Client: My target is a phage head-tail adapter protein from Bacillaceae: MWKNEYKPPRLKSSDLRIPVTFYEYEEKQGPLPGQKEKKILFECLAKIDGIWLKDMERAKQNGTLSEVTVIIRDPIGSYVPTNKHYIEINDDLYPDHYNIKHVQPDVQDRSFINIIGKLAS

My starting design is an 83-residue minibinder: DARLDRLLEALESFFRRGISEGFRASYRERGPRGRFRFYAEISREYSREDVERLLRSAERYSEDRARVIRFLAENVLDYRDAQ

Computed backbone of the complex, before any changes:
């Protein structure tokens, strides 16, 4: 298990500039026609890394950016992201909503987690 | 340092409230207001240097507590740099 005691943090505060909100939908009844209720789970500042060459080429082929990588400080159990959760990015470049596809601890610096979001709309 | 102790107490109290069921029930706004309002209040009372001194002092505590202190202090710095 690596500690950051001999490395500075991989990302600085100036890298985490974009506000993000994590939320889920709750259903009280099964297939009844009631509306789902949106529940806010967590808020933080993030770095959005949705411009990987591989992701950008897929977006060019499909005409939309289908995935983004959202990097946040590990909230140490105060929020636990899962694939049932959604991400709203407070930046005009990312007006869509995303569903969490995968969450991986940052291998180089465990104080960060990498969240892969897929286009929900 | 009494000033750093007060800052630490404020941050840790906020963190504990963020985990509790009671805090979740009172946190009803959509969007980033609740946590960012708190960080704004901290930033008005404490300087960047105050927060950085707390961050540097974190290793004096247990490993688990130090992780939380670093997380909270870095969040305040993130907020300040995003303004």
């Amino acid at each position: 298990m690596w500690k950051n005691e001999y490395k500075p943090p991989r990302l600085k505060s100036s890298d985490l500039r974009i506000p993000v909100t994590f939320y889920e939908y709750e259903e009280k009844q099964g297939p009844l026609p009631g509306q789902k209720e949106k529940k806010i789970l967590f808020e933080c500042l993030a770095k959005i890394d949705g411009i990987w060459l591989k992701d950008m080429e897929r977006a060019k082929q499909n005409g939309t950016l289908s995935e983004v990588t959202v990097i946040i400080r590990d909230p140490i159990g105060s929020y636990v992201p899962t694939n049932k959760h959604y991400i709203e990015i407070n930046d005009d470049l990312y007006p869509d909503h995303y569903n969490i596809k995968h969450v991986q601890p940052d291998v180089q610096d465990r104080s960060f987690i990498n969240i892969i979001g897929k286009l929900a709309s | 340092d009494a000033r750093l102790d007060r800052l630490l107490e404020a941050l840790e109290s906020f963190f504990r409230r963020g985990i509790s069921e009671g805090f979740r029930a009172s946190y009803r706004e959509r969007g980033p207001r609740g946590r960012f309002r708190f960080y704004a209040e901290i930033s008005r009372e404490y300087s960047r240097e105050d927060v950085e001194r707390l961050l540097r002092s974190a290793e004096r505590y247990s490993e688990d507590r130090a992780r939380v202190i670093r997380f909270l202090a870095e969040n305040v710095l993130d907020y300040r740099d995003a303004q």

Where does it sit?

Consultant: It covers the target's strand around Phe42 to Leu45, the stretch from Arg73 to Ser78, and a helix at Ser13. Binder helix 2 meets the strand, helix 1 touches Ile76 and Ser78, and helix 4 reaches from Ile76 to Ser13. All structures and binding effects discussed here are computed predictions rather than measurements.

Client: What does Glu74→Ile do in binder helix 4?

Consultant: The predicted effect is strongly negative. Glu74 lies against target Arg73 and forms a salt bridge with it, while the variant has no reliable pose. Isoleucine may lack the reach and polar tip that suit this spot.

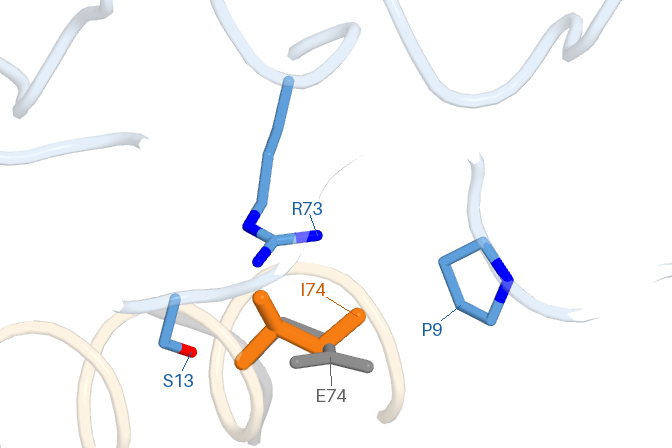
Glu74→Ile overlaid on the earlier pose near target Pro9, Ser13 and Arg73, with the old side chain gray, the new one orange and target residues blue. Each close-up shows one of several predicted models, with close polar atoms joined by dashes; only those that persist from model to model count as bonds in the text.

Client: And Val68→Asn, in the same helix?

Consultant: It is predicted to weaken binding greatly. Val68 rests on target Ile76, and with asparagine the binder cannot be placed confidently. A polar amide is probably a poor partner for that hydrocarbon side chain.

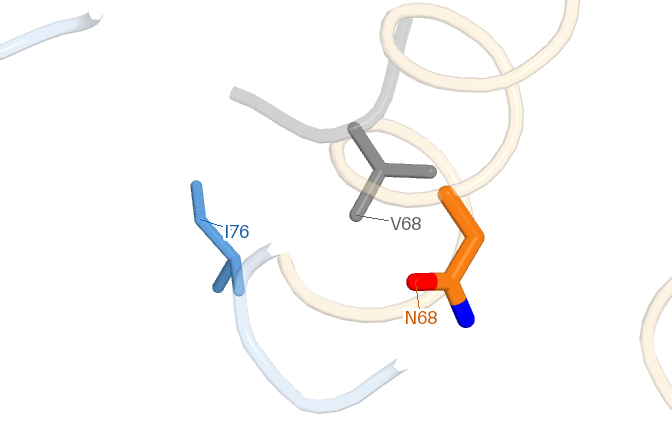
Val68→Asn beside target Ile76.

Client: What about Val68→Phe?

Consultant: Again the predicted effect is strongly negative, with no dependable pose. Phenylalanine is hydrophobic but much bulkier than valine, so size seems to matter too beside target Ile76.

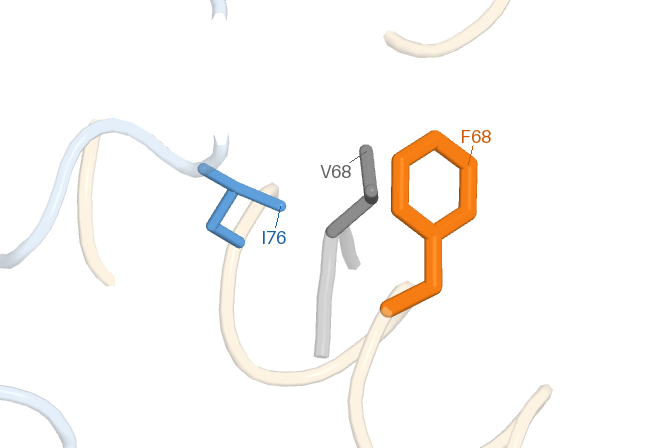
Val68→Phe overlaid on the earlier pose beside target Ile76.

Client: How does Arg67→Met/Phe71→His/Ala82→Trp fare?

Consultant: This design is predicted to weaken binding sharply. In the baseline, Arg67 pairs with target Asp74 and touches Ile76, Phe71 covers target Arg73 through Ile76, and Ala82 meets target Leu45. No convincing pose remains, and the blame cannot be assigned to any one swap.

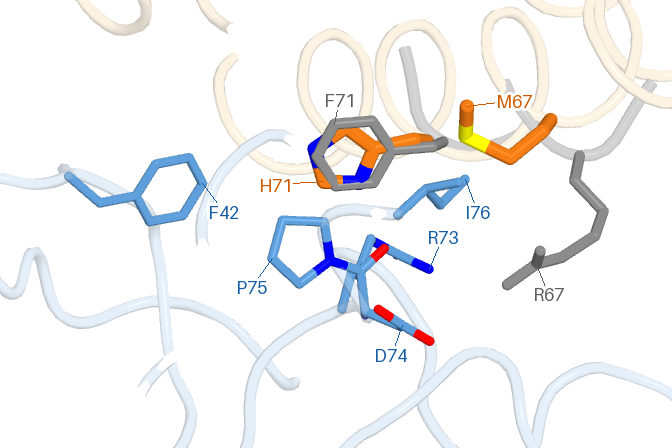
Phe71→His and Arg67→Met overlaid on the earlier pose near target Arg73 through Ile76.

Client: And Phe71→Leu alone?

Consultant: The predicted effect is large and negative. The binder's placement becomes uncertain, suggesting that leucine cannot replace a broad aromatic face across target Arg73, Asp74, Pro75 and Ile76.

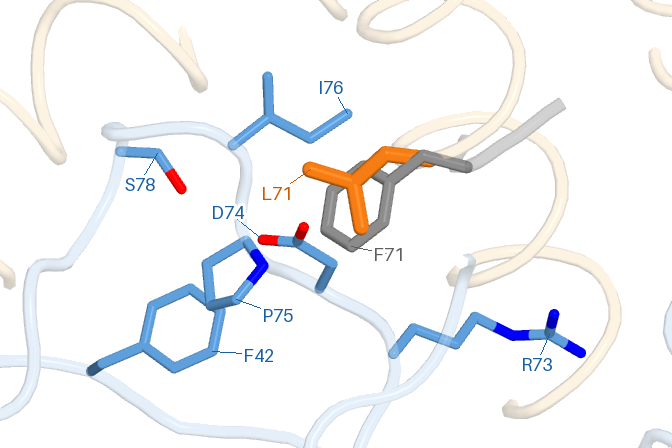
Phe71→Leu near target Phe42 and Arg73 through Ile76.

Client: What about Tyr27→Asn, in a binder loop?

Consultant: It is predicted to weaken binding. Tyr27 grazes target Ile40, whereas asparagine makes no lasting contact. Binder Asp78 gains packing against target Arg73, but binder Val68 loses target Ile76, so the cost may be indirect.

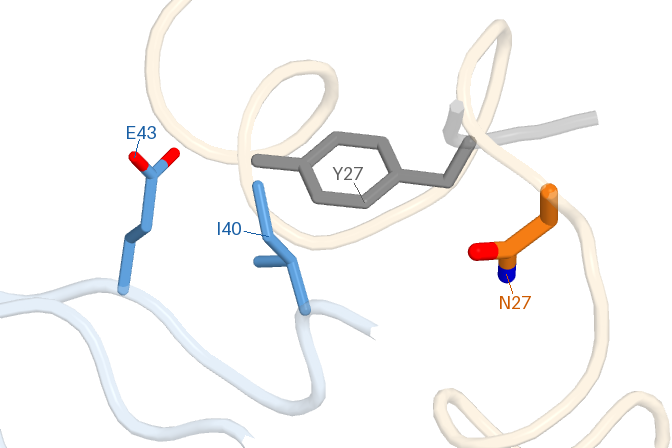
Tyr27→Asn near target Ile40 and Glu43.

Client: And Phe15→Leu, in helix 1?

Consultant: Predicted binding is much weaker. Phe15 sits against target Ile76 and Ser78, and the variant finds no trustworthy pose. The smaller leucine may fail to span that loop.

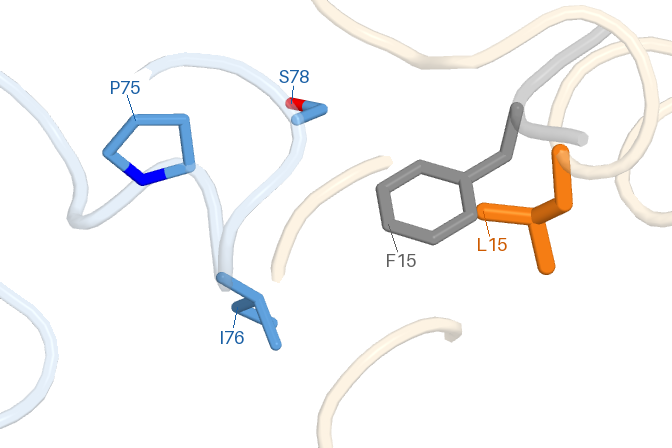
Phe15→Leu overlaid on the earlier pose near target Pro75, Ile76 and Ser78.

Client: What does Tyr27→His do?

Consultant: The predicted effect is positive, and this design becomes the baseline. The residue trades a faint contact with target Ile40 for one with Lys39, which does little to explain the gain.

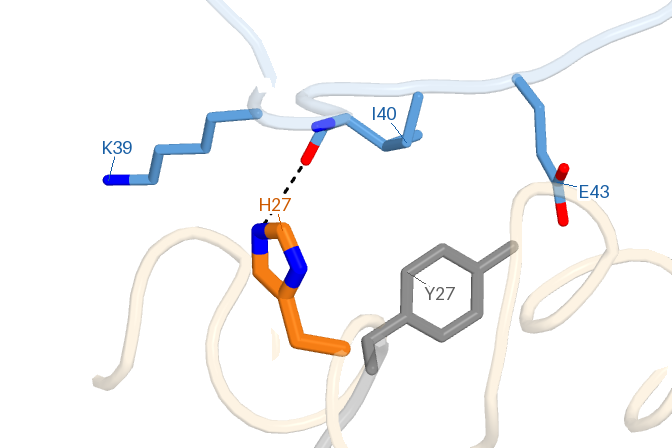
Tyr27→His near target Lys39, Ile40 and Glu43.

Client: With His27 in place, how about Phe15→Tyr?

Consultant: That swap is predicted to weaken binding. Tyrosine still touches target Ser78, but replaces packing on Ile76 with a hydrogen bond to its backbone. Binder Val68 also loses Ile76. Binder Asp78 gains packing on target Arg73 while losing Leu45 and a backbone hydrogen bond to Ser13. Accommodating the hydroxyl may disturb the wider fit.

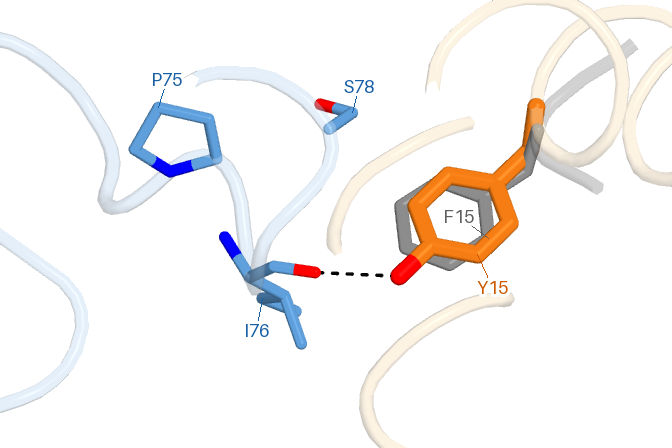
Phe15→Tyr near target Pro75, Ile76 and Ser78.

Client: And Asn75→Ser, in helix 4?

Consultant: It is predicted to strengthen binding and joins the baseline. Either residue only brushes target Arg73. Elsewhere, binder Ile19 gains target Gly77, the backbone of binder Phe36 hydrogen-bonds to target Glu43, and binder Asp78 settles against Arg73. The smaller side chain may let other residues seat better.

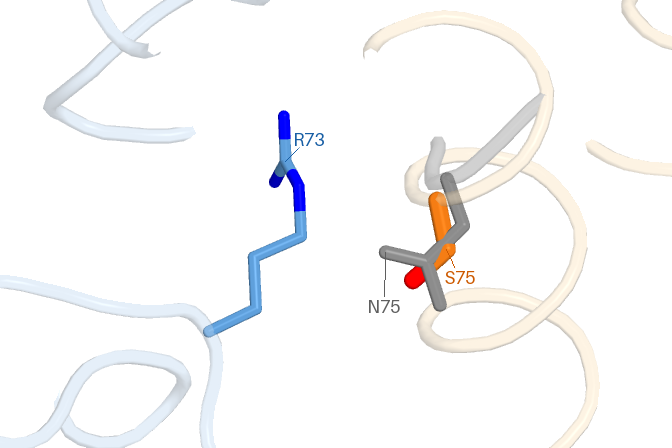
Asn75→Ser beside target Arg73.

Client: What about Phe71→Tyr?

Consultant: The predicted effect is about neutral, so the baseline keeps Phe71. Tyrosine covers the same target stretch, Arg73 through Ile76, and binder Gly34 gains a backbone hydrogen bond to target Glu43. The shared ring appears to be what counts.

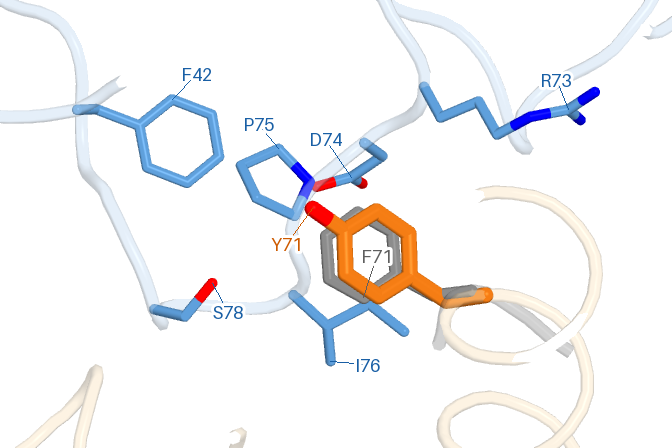
Phe71→Tyr near target Phe42 and Arg73 through Ile76.

Client: And Arg33→Glu, in the loop before helix 2?

Consultant: Predicted binding is essentially unchanged, and the swap is not kept. Neither the baseline's arginine nor the glutamate holds a steady target contact. The pose shifts: binder Ile19, Ser20 and Phe23 gain contacts around target Leu41 and Phe42, while Ile19 loses target Gly77 and binder Arg35 loosens from the strand. These changes may cancel.

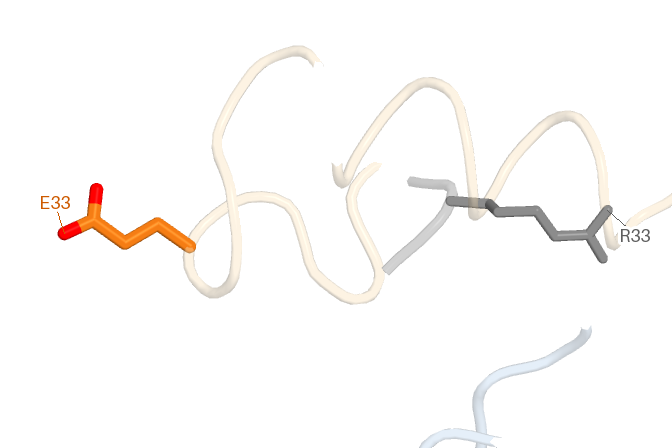
Arg33→Glu with the old binder overlaid on the new pose and no target residue close enough to draw.

Client: How does Leu77→Lys fare in helix 4?

Consultant: The predicted effect is strongly negative. Leu77 only skims target Ser13, yet the variant has no reliable pose. That contact doesn't explain it, though the charge might disturb the binder's own packing.

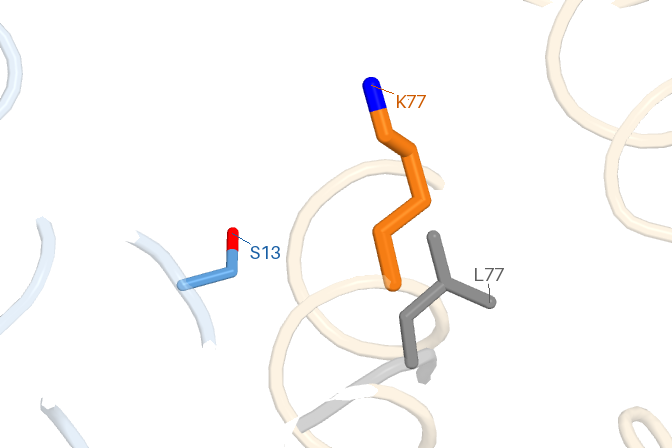
Leu77→Lys near target Ser13.

Client: And Tyr61→Trp, in a loop?

Consultant: It is predicted to weaken binding greatly. The backbone of Tyr61 hydrogen-bonds to target Asn4, while tryptophan holds no stable contact. The pose moves, separating binder Phe15 from target Ile76 and binder Ile19 from target Gly77, and breaking binder Arg35's backbone bond to target Glu43. The larger ring may be hard to accommodate.

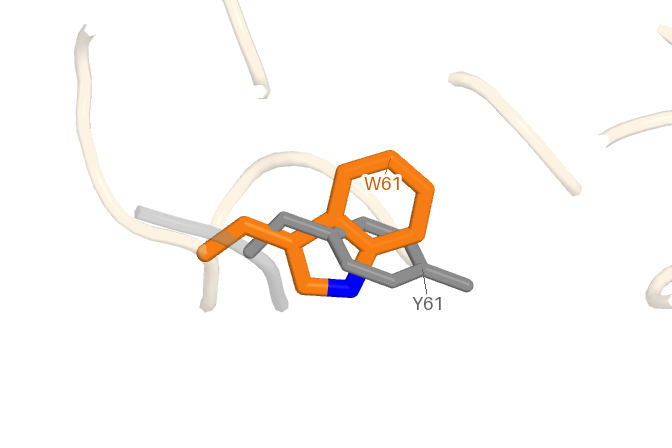
Tyr61→Trp, with no target residue close enough to draw.

Client: What does Arg35→Lys do in helix 2?

Consultant: The predicted effect is negative. Lysine keeps the contact with target Phe42 but loses both the packing and the backbone hydrogen bond to Glu43. Binder Phe36 loses its bond to Glu43 too, and binder Ile19 leaves target Gly77. Positive charge alone seems insufficient to hold this strand.

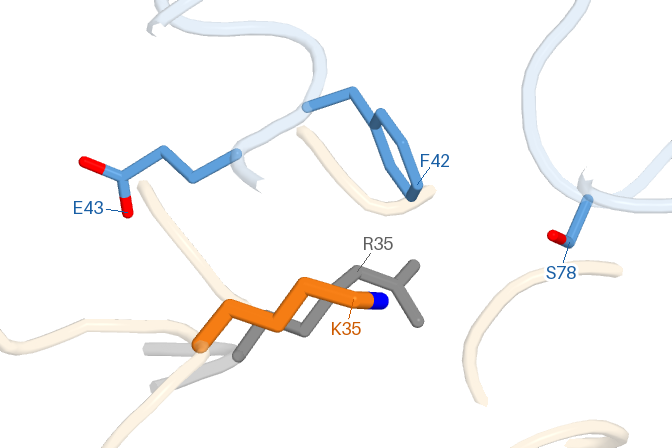
Arg35→Lys near target Phe42, Glu43 and Ser78.

Client: How about Arg35→Asn/Phe71→Tyr/Glu74→Tyr?

Consultant: Together they are predicted to strengthen binding, and all three enter the baseline. Asn35 gives up target Phe42, keeps the packing and backbone hydrogen bond to Glu43, and adds a bond to that residue's backbone. Tyr71 preserves the ring's contacts. Tyr74 loses the salt bridge but still lies against target Arg73, keeps the baseline's hydrogen bond to target Tyr6, and reaches Pro9. The salt bridge is therefore dispensable in this combination, although no single swap can take the credit.

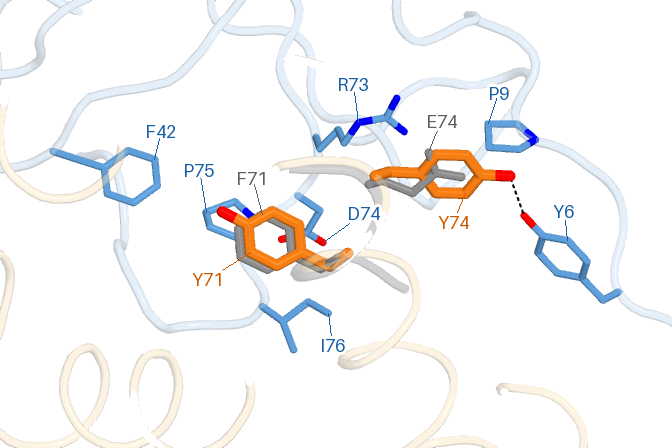
Phe71→Tyr and Glu74→Tyr near target Tyr6, Pro9 and Arg73 through Ile76.

Client: And Arg33→Lys?

Consultant: The predicted effect is roughly neutral, so Arg33 stays. Lysine grazes target Glu43 where arginine has no steady contact, and binder Phe23 loses target Leu41. This side chain appears to contribute little.

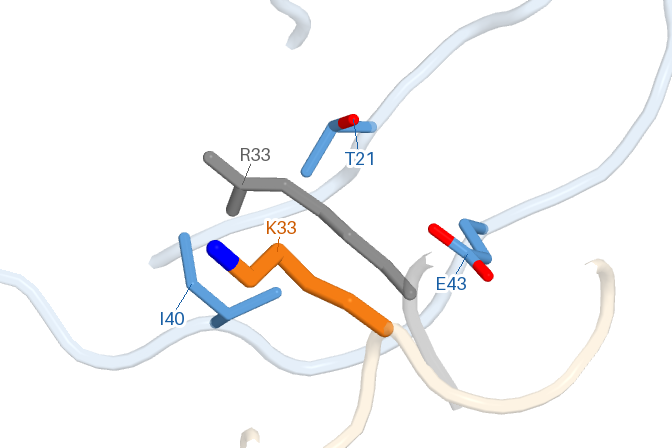
Arg33→Lys near target Thr21, Ile40 and Glu43.

Client: What about Ala25→Val, in a loop?

Consultant: It is predicted to weaken binding severely. Ala25 has no lasting target contact, so the contacts don't explain why the variant cannot be placed reliably. A branched side chain might distort the loop.

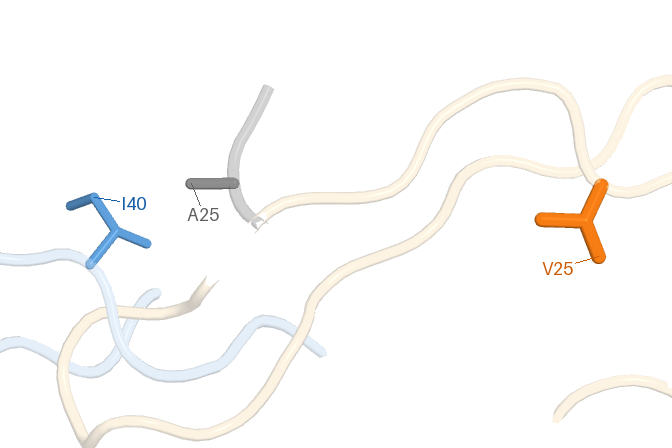
Ala25→Val overlaid on the earlier pose near target Ile40.

Client: Which design is best overall?

Consultant: The one carrying Tyr27→His/Arg35→Asn/Phe71→Tyr/Glu74→Tyr/Asn75→Ser. Its predicted binding is far better than the starting design's, and its interface is modelled with confidence. Its sequence is: DARLDRLLEALESFFRRGISEGFRASHRERGPRGNFRFYAEISREYSREDVERLLRSAERYSEDRARVIRYLAYSVLDYRDAQ

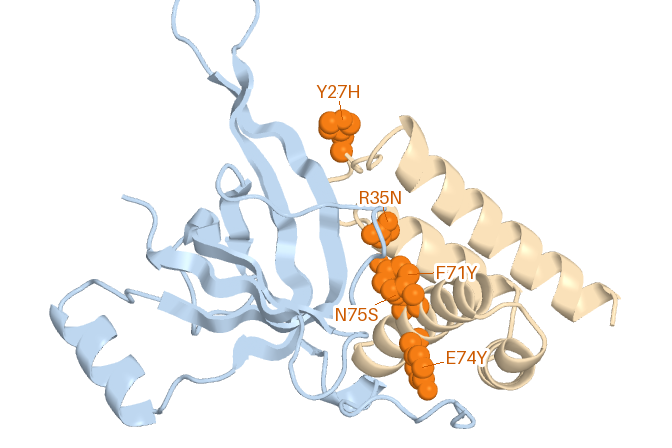
The final complex, with the target pale blue, the binder pale orange and side chains that differ from the start as orange spheres.

Client: So what does this target want from a binder?

Consultant: The predictions favor closely fitted hydrophobic groups around target Ile76: binder Phe15, a compact Val68, and phenylalanine or tyrosine at 71. Beside them, binder Arg67 and Asp78 form salt bridges with target Asp74 and Arg73, respectively, though neither is tested alone. Binder position 74 seems to suit a long side chain with a polar tip.

Along the target strand, the favored design packs with Phe23 and Phe36 and hydrogen-bonds to target Glu43 through Asn35 and the backbone of Phe36. At the binder's margins, the predictions prefer His27 and Ser75 and tolerate either charge at 33.

They disfavor leucine at binder positions 15 and 71, tyrosine at 15, asparagine at 27, lysine at 35, isoleucine at 74, and polarity or bulk at 68. They also warn against enlarging Ala25 or Tyr61, or putting lysine at 77, even though those binder side chains make little contact with the target.